# Side-chain swaps in a minibinder for an Ilumatobacter monooxygenase

The target is antibiotic biosynthesis monooxygenase from Ilumatobacter sp.

Target sequence: MAADQPIIIIGHIDVDPADRDTVVAATADLQRSTREDEPGCLTYTIAADPADPGRIQIVEMWADAATLEAHFQHPNFAATGAAMRAVQRLGGSAMKYRVDATAQVRGPDGGATATFPEG

Starting binder: MKLKHLKKKTGEEIFPEILEIMKKEYPELYEDVKAFRAAGYSKDKAVITVLKLNRRRLPPEIKEVIEEWDKQ

Co-folded model of the target and the binder:
Amino acid sequence: MAADQPIIIIGHIDVDPADRDTVVAATADLQRSTREDEPGCLTYTIAADPADPGRIQIVEMWADAATLEAHFQHPNFAATGAAMRAVQRLGGSAMKYRVDATAQVRGPDGGATATFPEG
Amino acid sequence: MKLKHLKKKTGEEIFPEILEIMKKEYPELYEDVKAFRAAGYSKDKAVITVLKLNRRRLPPEIKEVIEEWDKQ
Repeated sequence: MAADQPIIIIGHIDVDPADRDTVVAATADLQRSTREDEPGCLTYTIAADPADPGRIQIVEMWADAATLEAHFQHPNFAATGAAMRAVQRLGGSAMKYRVDATAQVRGPDGGATATFPEG
Repeated sequence: MKLKHLKKKTGEEIFPEILEIMKKEYPELYEDVKAFRAAGYSKDKAVITVLKLNRRRLPPEIKEVIEEWDKQ
């Protein structure tokens, strides 16, 4: 059913490099709370991009649309947004991806493959 | 914002006064404090988090408040 498909969020926020580490640090406890307390949170990371001093990378995976929607109503989401808006945002985007297939990156022989096993 | 008298006070005495200043002079920061409180932060932790995030636009006396809190 489409309602049971996981959702991945990949995005970024760009800020003044002088602000980036303060913003990321302010979210650390909120990230733990999201992972530990919110049903359906499979992945949740807000991290400094080591290759771009002003970039904050965002990676999330949610069990389904319903758990992601509940996250958007959760106080953790509002507080994380407050932290992100506390400084001037220079850019950013976030996209969501509905997952229709999942496989290990390394196959049974240990080699990396982009191929999904046939159903 | 006049923060010089706050140097004489303990952390417990300072945070209620800072919160009242936020309500009157920095309402957007007060809203941020409420958001962190709703996420489970204690009052002191919510206030200090918002102060740290905004340190570059707030008076330099705020650095002393942050440093005193960090010693706890």

All structures and outcomes here are computed predictions, not measurements.

## 1. Positions 32, 39 and 41

Q: The binder's Asp32, Ala39 and Tyr41 rest against target Ala82, Pro75 and Leu30, respectively. What happens with asparagine in place of Asp32, glycine in place of Ala39 and asparagine in place of Tyr41?

A: The variant ranks far lower, with no reliable binding arrangement, so the starting design remains the running best. Losing the ring probably uncovers target Leu30, and glycine may loosen the binder's second helix.

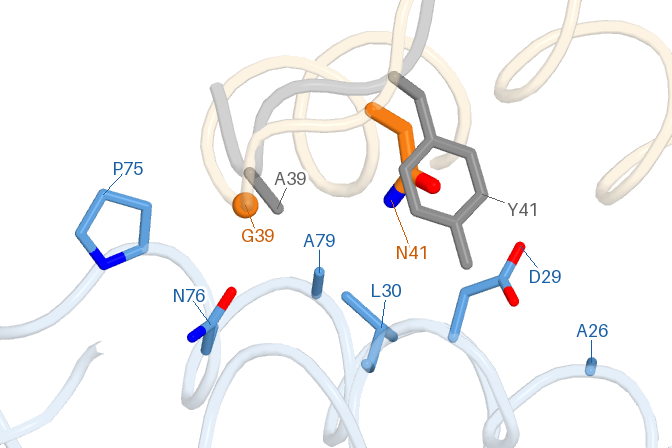
Glycine in place of Ala39 and asparagine in place of Tyr41 near target Pro75 and Leu30, with old side chains gray, new ones orange and target residues blue. These views use one predicted model apiece and draw its polar contacts as dashes; the text follows the consensus of the predictions, so the two can differ.

## 2. Positions 32, 39 and 56

Q: Binder Asp32 meets target Ala82, Ala39 meets target Pro75, and Arg56 forms a salt bridge with target Asp19. How does asparagine in place of Asp32 fare, with phenylalanine in place of both Ala39 and Arg56?

A: The combination is predicted to be very damaging, and its placement is uncertain. Phenylalanine cannot form the salt bridge and may be too bulky at 39.

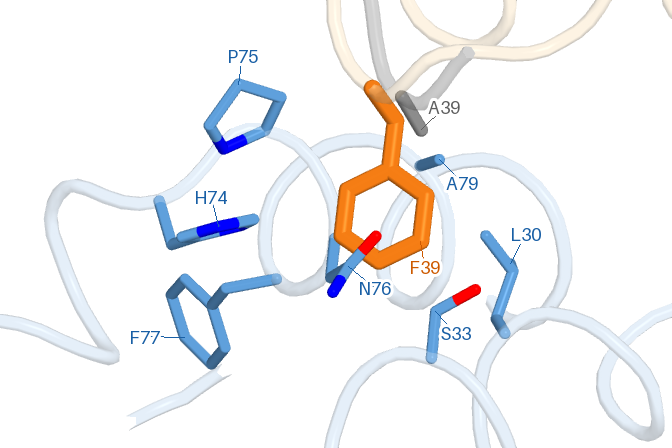
Phenylalanine in place of Ala39 near target Pro75 and Asn76, with the variant overlaid on the earlier design's pose.

## 3. Positions 5, 41 and 54

Q: Binder His5 has no lasting target contact, Tyr41 lies against target Leu30, and Asn54 grazes target Ala86. What about alanine in place of His5, phenylalanine in place of Tyr41 and tyrosine in place of Asn54?

A: This variant outperforms the start in silico and becomes the running best. Phe41 covers target Asp29 and Leu30, Tyr54 settles against target Ala86, and Ala5 makes no steady contact. Binder Thr49 now reaches target Ala26, while Arg55 gains a salt bridge to target Asp19 and a hydrogen bond to the backbone of target Ala18. Fuller nonpolar contact may explain the gain, though no swap is tested alone.

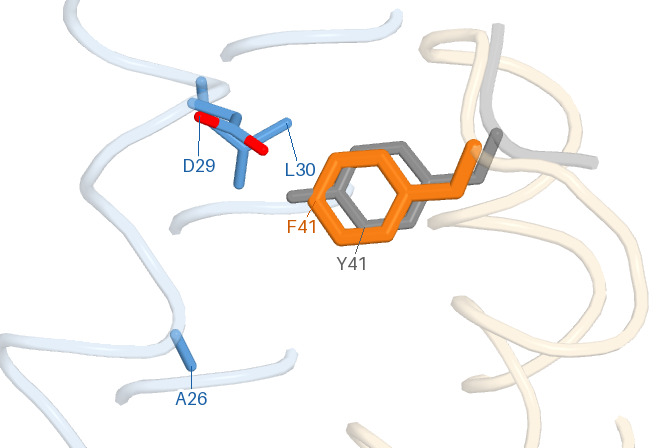
Phenylalanine in place of Tyr41 beside target Ala26, Asp29 and Leu30.

## 4. Positions 35, 36 and 39

Q: Binder Ala35 skims target Pro75, Ala78, Ala79 and Ala82; Phe36 sits against target Leu30, Ala79 and Ala83; and Ala39 meets target Pro75. What follows from aspartate in place of Ala35, tryptophan in place of Phe36 and serine in place of Ala39?

A: The variant ranks far below the running best. Asp35 contacts target Ala78 and forms a salt bridge with target Arg85, and Trp36 adds target Ala26. However, Ser39 makes only glancing contacts and binder Thr49 loses Ala26. The larger ring may disturb a close fit.

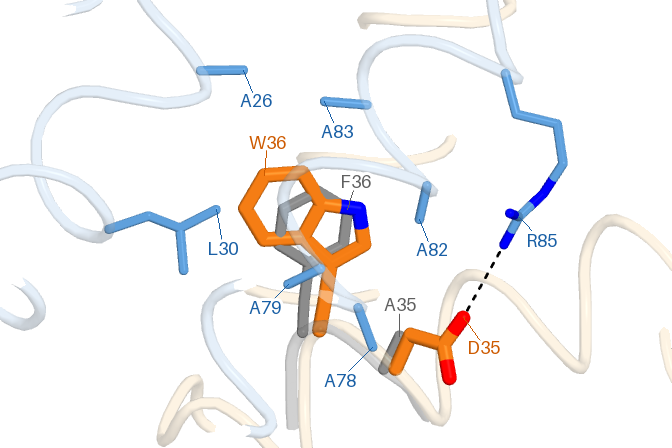
Tryptophan in place of Phe36 and aspartate in place of Ala35, with target Ala26, Leu30, Ala78 and Arg85.

## 5. Positions 53, 55 and 56

Q: Binder Leu53 nestles among target Thr22, Val23, Ala26, Ala83 and Ala86. Arg55 bonds with target Ala18, Asp19 and Thr22, while Arg56 pairs with target Asp16 and Asp19 and leans on Ala18. How do phenylalanine in place of Leu53, asparagine in place of Arg55 and lysine in place of Arg56 do?

A: They underperform badly in silico, yielding no dependable complex. The ring may overfill the leucine's niche, and neither polar replacement matches arginine's reach and hydrogen bonding.

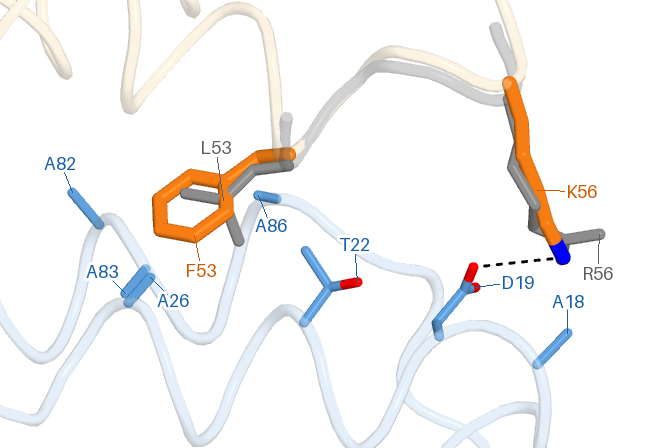
Phenylalanine in place of Leu53 and lysine in place of Arg56, near target Asp19, Thr22 and Ala83.

## 6. Positions 36, 41 and 52

Q: Binder Phe36 and Phe41 share target Leu30, and Lys52 brushes target Thr22. What comes of arginine in place of Phe36, tyrosine in place of Phe41 and serine in place of Lys52?

A: The ranking falls steeply, and the binder's position is unresolved. Tyr41 is compatible with the starting interface, so the likelier cause is arginine's charge on a nonpolar patch.

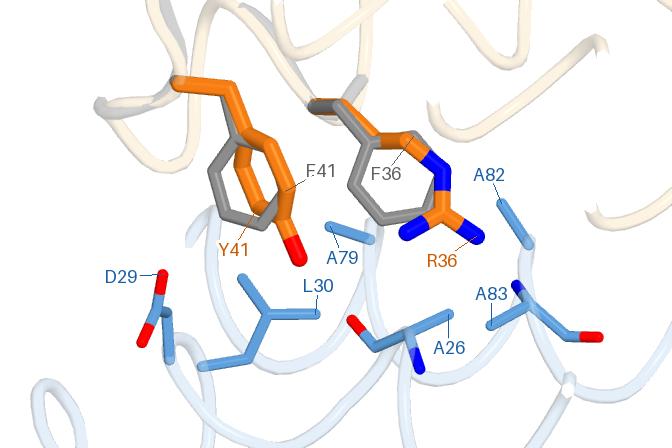
Tyrosine in place of Phe41 and arginine in place of Phe36 near target Leu30 and Ala83, overlaid on the earlier design's pose.

## 7. Positions 36, 41 and 55

Q: The same binder rings cover target Leu30, while Arg55 pairs with target Asp19. What is the effect of alanine in place of Phe36, leucine in place of Phe41 and glutamine in place of Arg55?

A: It is predicted to be severely damaging, with no trustworthy docking. Smaller side chains probably leave a gap over Leu30, and glutamine lacks the charge for a salt bridge.

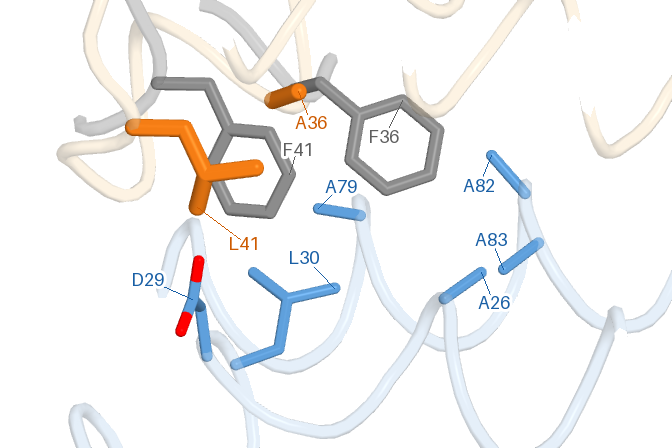
Alanine in place of Phe36 and leucine in place of Phe41 around target Leu30, Ala79 and Ala83.

## 8. Positions 54, 55 and 57

Q: Binder Tyr54 rests on target Ala86, Arg57 hydrogen-bonds to that residue's backbone, and Arg55 engages target Ala18, Asp19 and Thr22. What about arginine in place of Tyr54, methionine in place of Arg55 and isoleucine in place of Arg57?

A: This variant ranks lower. Arg54 keeps the Ala86 contact, but Met55 and Ile57 have no steady partners. The lost polar bonds plausibly account for the decline.

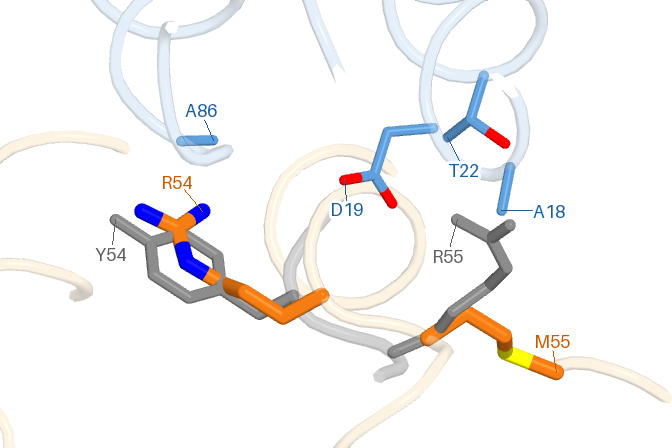
Methionine in place of Arg55 and arginine in place of Tyr54, with target Ala18, Asp19, Thr22 and Ala86.

## 9. Positions 41, 56 and 57

Q: Binder Phe41 covers target Asp29 and Leu30, Arg56 pairs with target Asp16 and Asp19, and Arg57 bonds to target Ala86. How do threonine in place of Phe41, asparagine in place of Arg56 and phenylalanine in place of Arg57 compare?

A: They rank much lower. Thr41 and Phe57 lose steady contact, Asn56 only grazes Asp19, and binder Phe36 slips off target Ala83. Both the nonpolar patch and the charge pairing appear weakened.

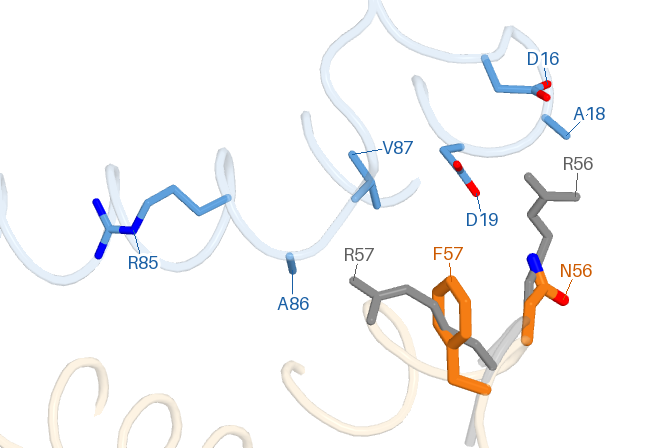
Asparagine in place of Arg56 and phenylalanine in place of Arg57, near target Asp16, Asp19 and Ala86.

## 10. Positions 38, 53 and 57

Q: Binder Ala38 brushes target Pro75, Leu53 fills its niche between target helices, and Arg57 bonds to target Ala86. What happens with valine in place of Ala38, asparagine in place of Leu53 and phenylalanine in place of Arg57?

A: The variant underperforms heavily in silico, and no convincing complex emerges. Asparagine's polar amide probably suits the largely nonpolar niche poorly.

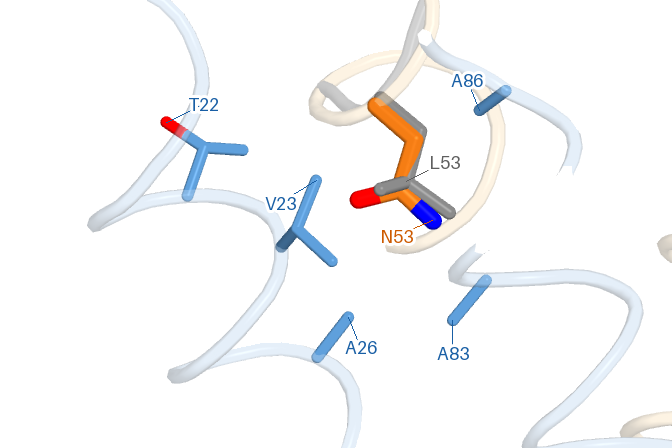
Asparagine in place of Leu53 among target Thr22, Val23, Ala26, Ala83 and Ala86.

## 11. Positions 41, 53 and 57

Q: Binder Phe41 touches target Asp29 and Leu30, Leu53 reaches from target Val23 to Ala86, and Arg57 bonds to Ala86. What about methionine in place of Phe41, glutamine in place of Leu53 and alanine in place of Arg57?

A: A large drop in rank follows, with the binder's placement in doubt. Glutamine again brings an amide into the niche, and flexible methionine may be a poor substitute for a flat ring.

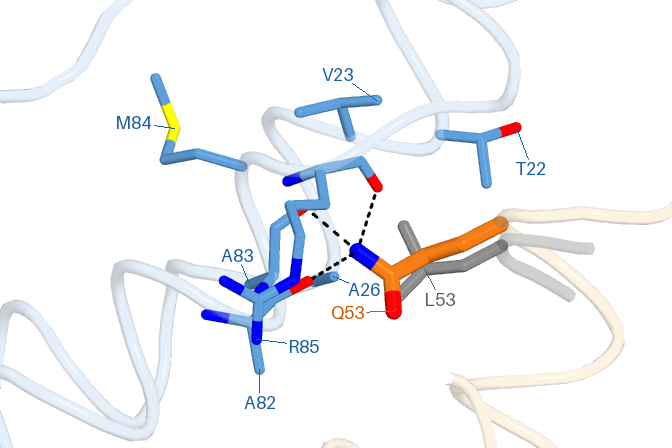
Glutamine in place of Leu53 near target Thr22, Val23, Ala26 and Ala83.

## 12. Positions 52, 53 and 57

Q: Binder Lys52 skims target Thr22, beside Leu53 in its niche, and Arg57 bonds to target Ala86. How do glutamate in place of Lys52, isoleucine in place of Leu53 and tryptophan in place of Arg57 fare?

A: They are predicted to be strongly damaging. Ile53 keeps target Ala26, Ala83 and Ala86 but loses Thr22 and Val23, suggesting that shape matters as well as hydrophobicity. Trp57 finds no steady partner, and Glu52, still skimming Thr22, adds negative charge near an acidic region.

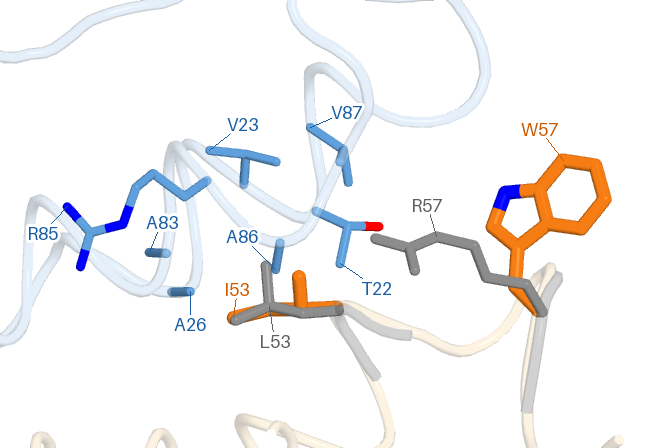
Isoleucine in place of Leu53 and tryptophan in place of Arg57, with target Thr22, Val23 and Ala86.

## 13. Positions 36, 54 and 56

Q: Binder Phe36 contacts target Leu30, Ala79 and Ala83, Tyr54 contacts target Ala86, and Arg56 pairs with target Asp16 and Asp19. What results from tyrosine in place of Phe36, phenylalanine in place of Tyr54 and asparagine in place of Arg56?

A: The variant ranks far lower and cannot be placed reliably. Burying a hydroxyl at 36 may be costly, as may removing the charge at 56.

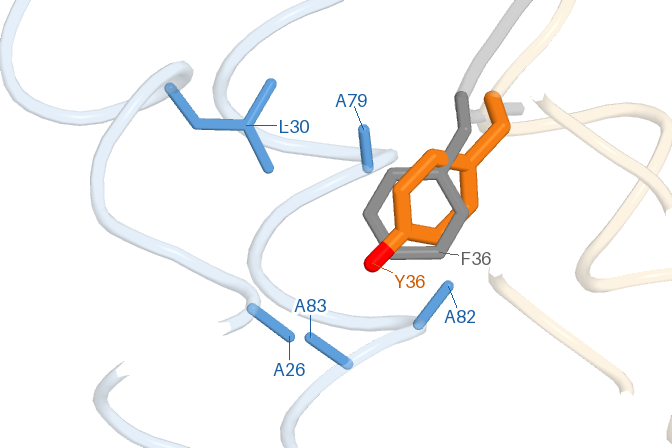
Tyrosine in place of Phe36 beside target Leu30, Ala79 and Ala83.

## 14. Positions 38, 49 and 53

Q: Binder Ala38 grazes target Pro75, while Thr49 and Leu53 share target Ala26. What about aspartate in place of Ala38, leucine in place of Thr49 and methionine in place of Leu53?

A: In silico, this underperforms by a wide margin. Asp38 and Leu49 keep the old contacts, but Met53 retains only target Ala83 and Ala86. Its withdrawal from target Thr22, Val23 and Ala26 is a likely cause.

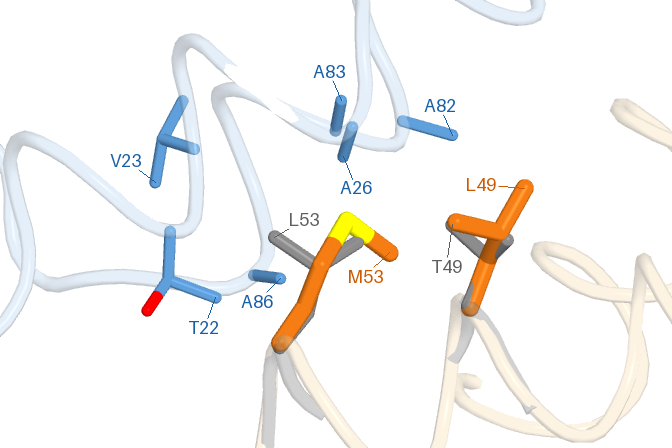
Methionine in place of Leu53 and leucine in place of Thr49, near target Val23, Ala26 and Ala83.

## 15. Positions 35, 36 and 39

Q: Binder Ala35, Phe36 and Ala39 face the target helix running from Pro75 to Ala83. How do methionine in place of Ala35, histidine in place of Phe36 and leucine in place of Ala39 do?

A: They rank far lower, without a credible bound arrangement. Histidine is more polar than the patch seems to favor, and leucine may crowd Pro75.

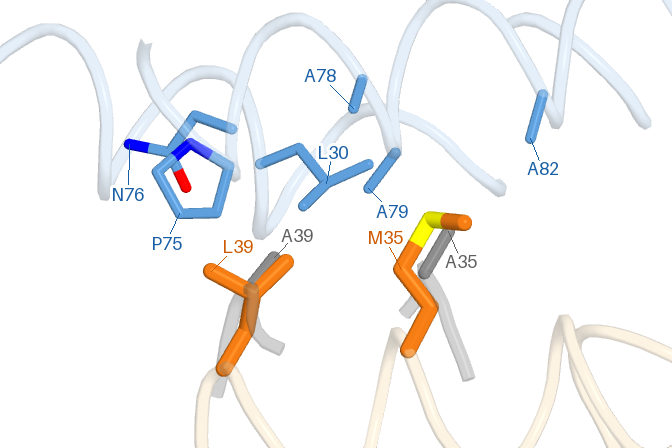
Leucine in place of Ala39 and methionine in place of Ala35, facing target Pro75, Ala78 and Ala79.

## 16. Positions 16, 29 and 35

Q: Binder Pro16 and Leu29 make no lasting target contact, and Ala35 only skims the target around Ala78. What happens with aspartate in place of Pro16, methionine in place of Leu29 and leucine in place of Ala35?

A: The swaps are predicted to be advantageous, and all carry forward in the new running best. Leu35 lies firmly against target Ala78, plausibly extending the nonpolar interface. The binder's Asp16 and Met29 have no steady target partners but could influence its fold, so the credit cannot be assigned.

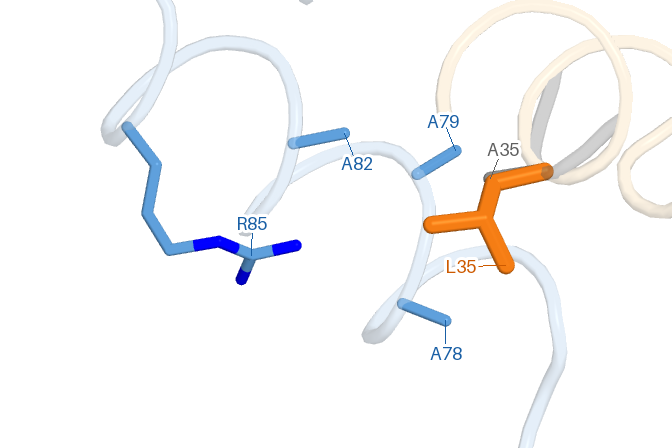
Leucine in place of Ala35 beside target Ala78, Ala79, Ala82 and Arg85.

## 17. Positions 32, 35 and 39

Q: Binder Asp32, Leu35 and Ala39 meet target Ala82, Ala78 and Pro75, respectively. What about isoleucine in place of Asp32, glutamate in place of Leu35 and methionine in place of Ala39?

A: This variant falls far below the running best, and its docking is uncertain. Glutamate puts charge against a nonpolar surface, and methionine may be too large for position 39.

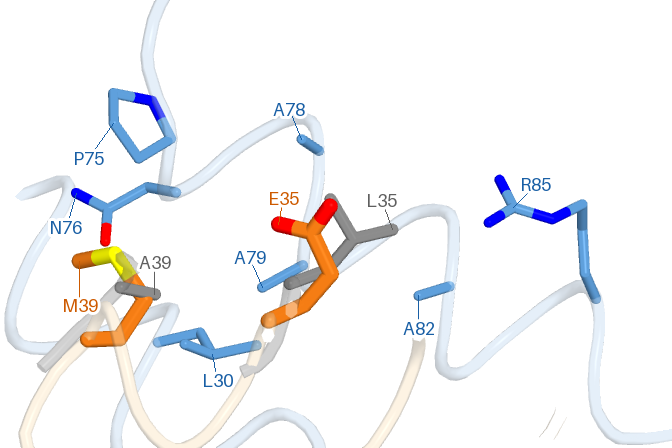
Methionine in place of Ala39 and glutamate in place of Leu35, near target Pro75, Ala78 and Arg85.

## 18. Positions 15, 52 and 57

Q: Binder Phe15 has no steady target contact, Lys52 brushes target Thr22, and Arg57 bonds to the backbone of target Ala86. What follows from isoleucine in place of Phe15, arginine in place of Lys52 and asparagine in place of Arg57?

A: The swaps are predicted to be tolerated, ranking about level, and are not carried forward. Ile15 has no steady partner and Arg52 still brushes Thr22. Asn57 loses the hydrogen bond, and binder Arg56 sits less snugly against target Asp19. The bond from 57 thus seems dispensable, which points to the accompanying swaps in earlier losses involving this position.

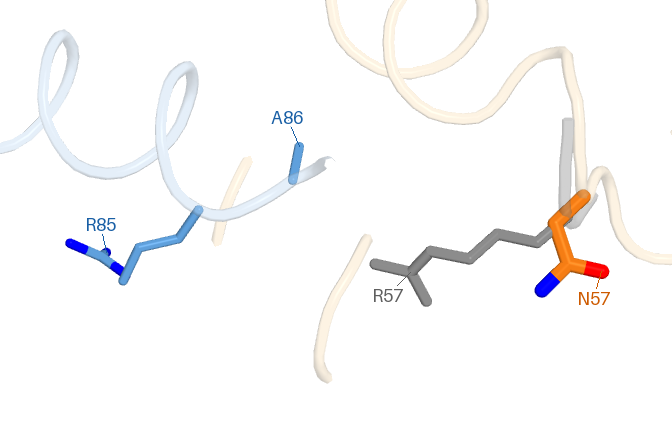
Asparagine in place of Arg57 near target Arg85 and Ala86.

## 19. Positions 35, 53 and 54

Q: Binder Leu35 rests on target Ala78, Leu53 occupies its niche, and Tyr54 covers target Ala86. How do isoleucine in place of Leu35, methionine in place of Leu53 and glutamate in place of Tyr54 compare?

A: They are predicted to be highly damaging, leaving no well-defined complex. Methionine may again fit the niche poorly, while glutamate replaces a ring with a charge beside nonpolar Ala86.

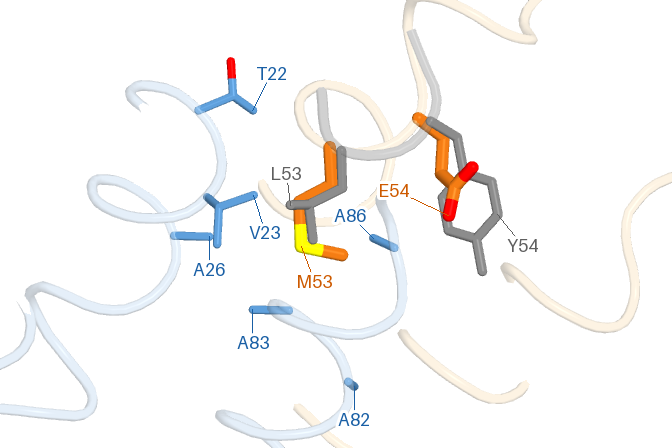
Methionine in place of Leu53 and glutamate in place of Tyr54, near target Ala26, Ala83 and Ala86.

## The overall best design

Variant 16, which includes the swaps of variant 3, ranks far higher than the start and has a confidently predicted interface.

Final binder: MKLKALKKKTGEEIFDEILEIMKKEYPEMYEDVKLFRAAGFSKDKAVITVLKLYRRRLPPEIKEVIEEWDKQ

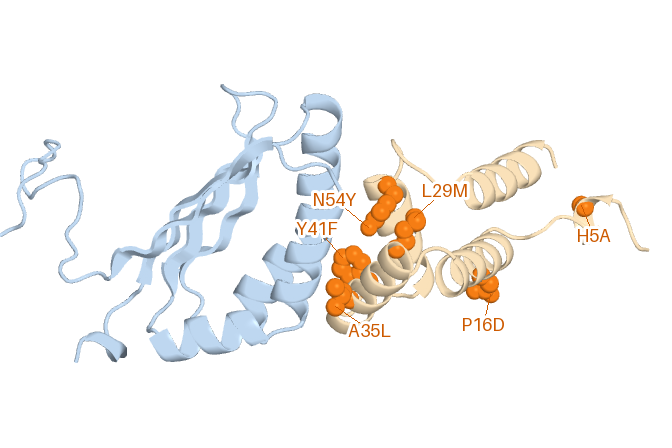
The whole final complex, with the target pale blue, the binder pale orange and side chains that differ from the start as orange spheres.

## What this target wants from a binder

The predictions favor closely fitted nonpolar side chains on the target's alanine-rich helices. Binder Phe36 covers target Leu30, Ala79 and Ala83, and Leu53 spans target Thr22, Val23, Ala26, Ala83 and Ala86. Every variant replacing either ranks far lower, although each also carries other swaps.

Around this core, they favor binder Phe41 over target Leu30, Leu35 against target Ala78, Tyr54 against target Ala86 and a small Ala39 facing target Pro75. Binder Asp32 and Thr49 add contacts with target Ala82 and Ala26.

The target's acidic residues suit positive partners: binder Lys45 for target Asp29, and binder Arg56 for target Asp16 and Asp19. Binder Arg55 also seems worth keeping, although its earlier bonds are not among the final model's main contacts. Arg57 appears more replaceable.

The predictions argue against polar groups or altered shapes at binder positions 36 and 53, bulk at 39, losing the ring at 41, and removing the positive charge at 55 or 56.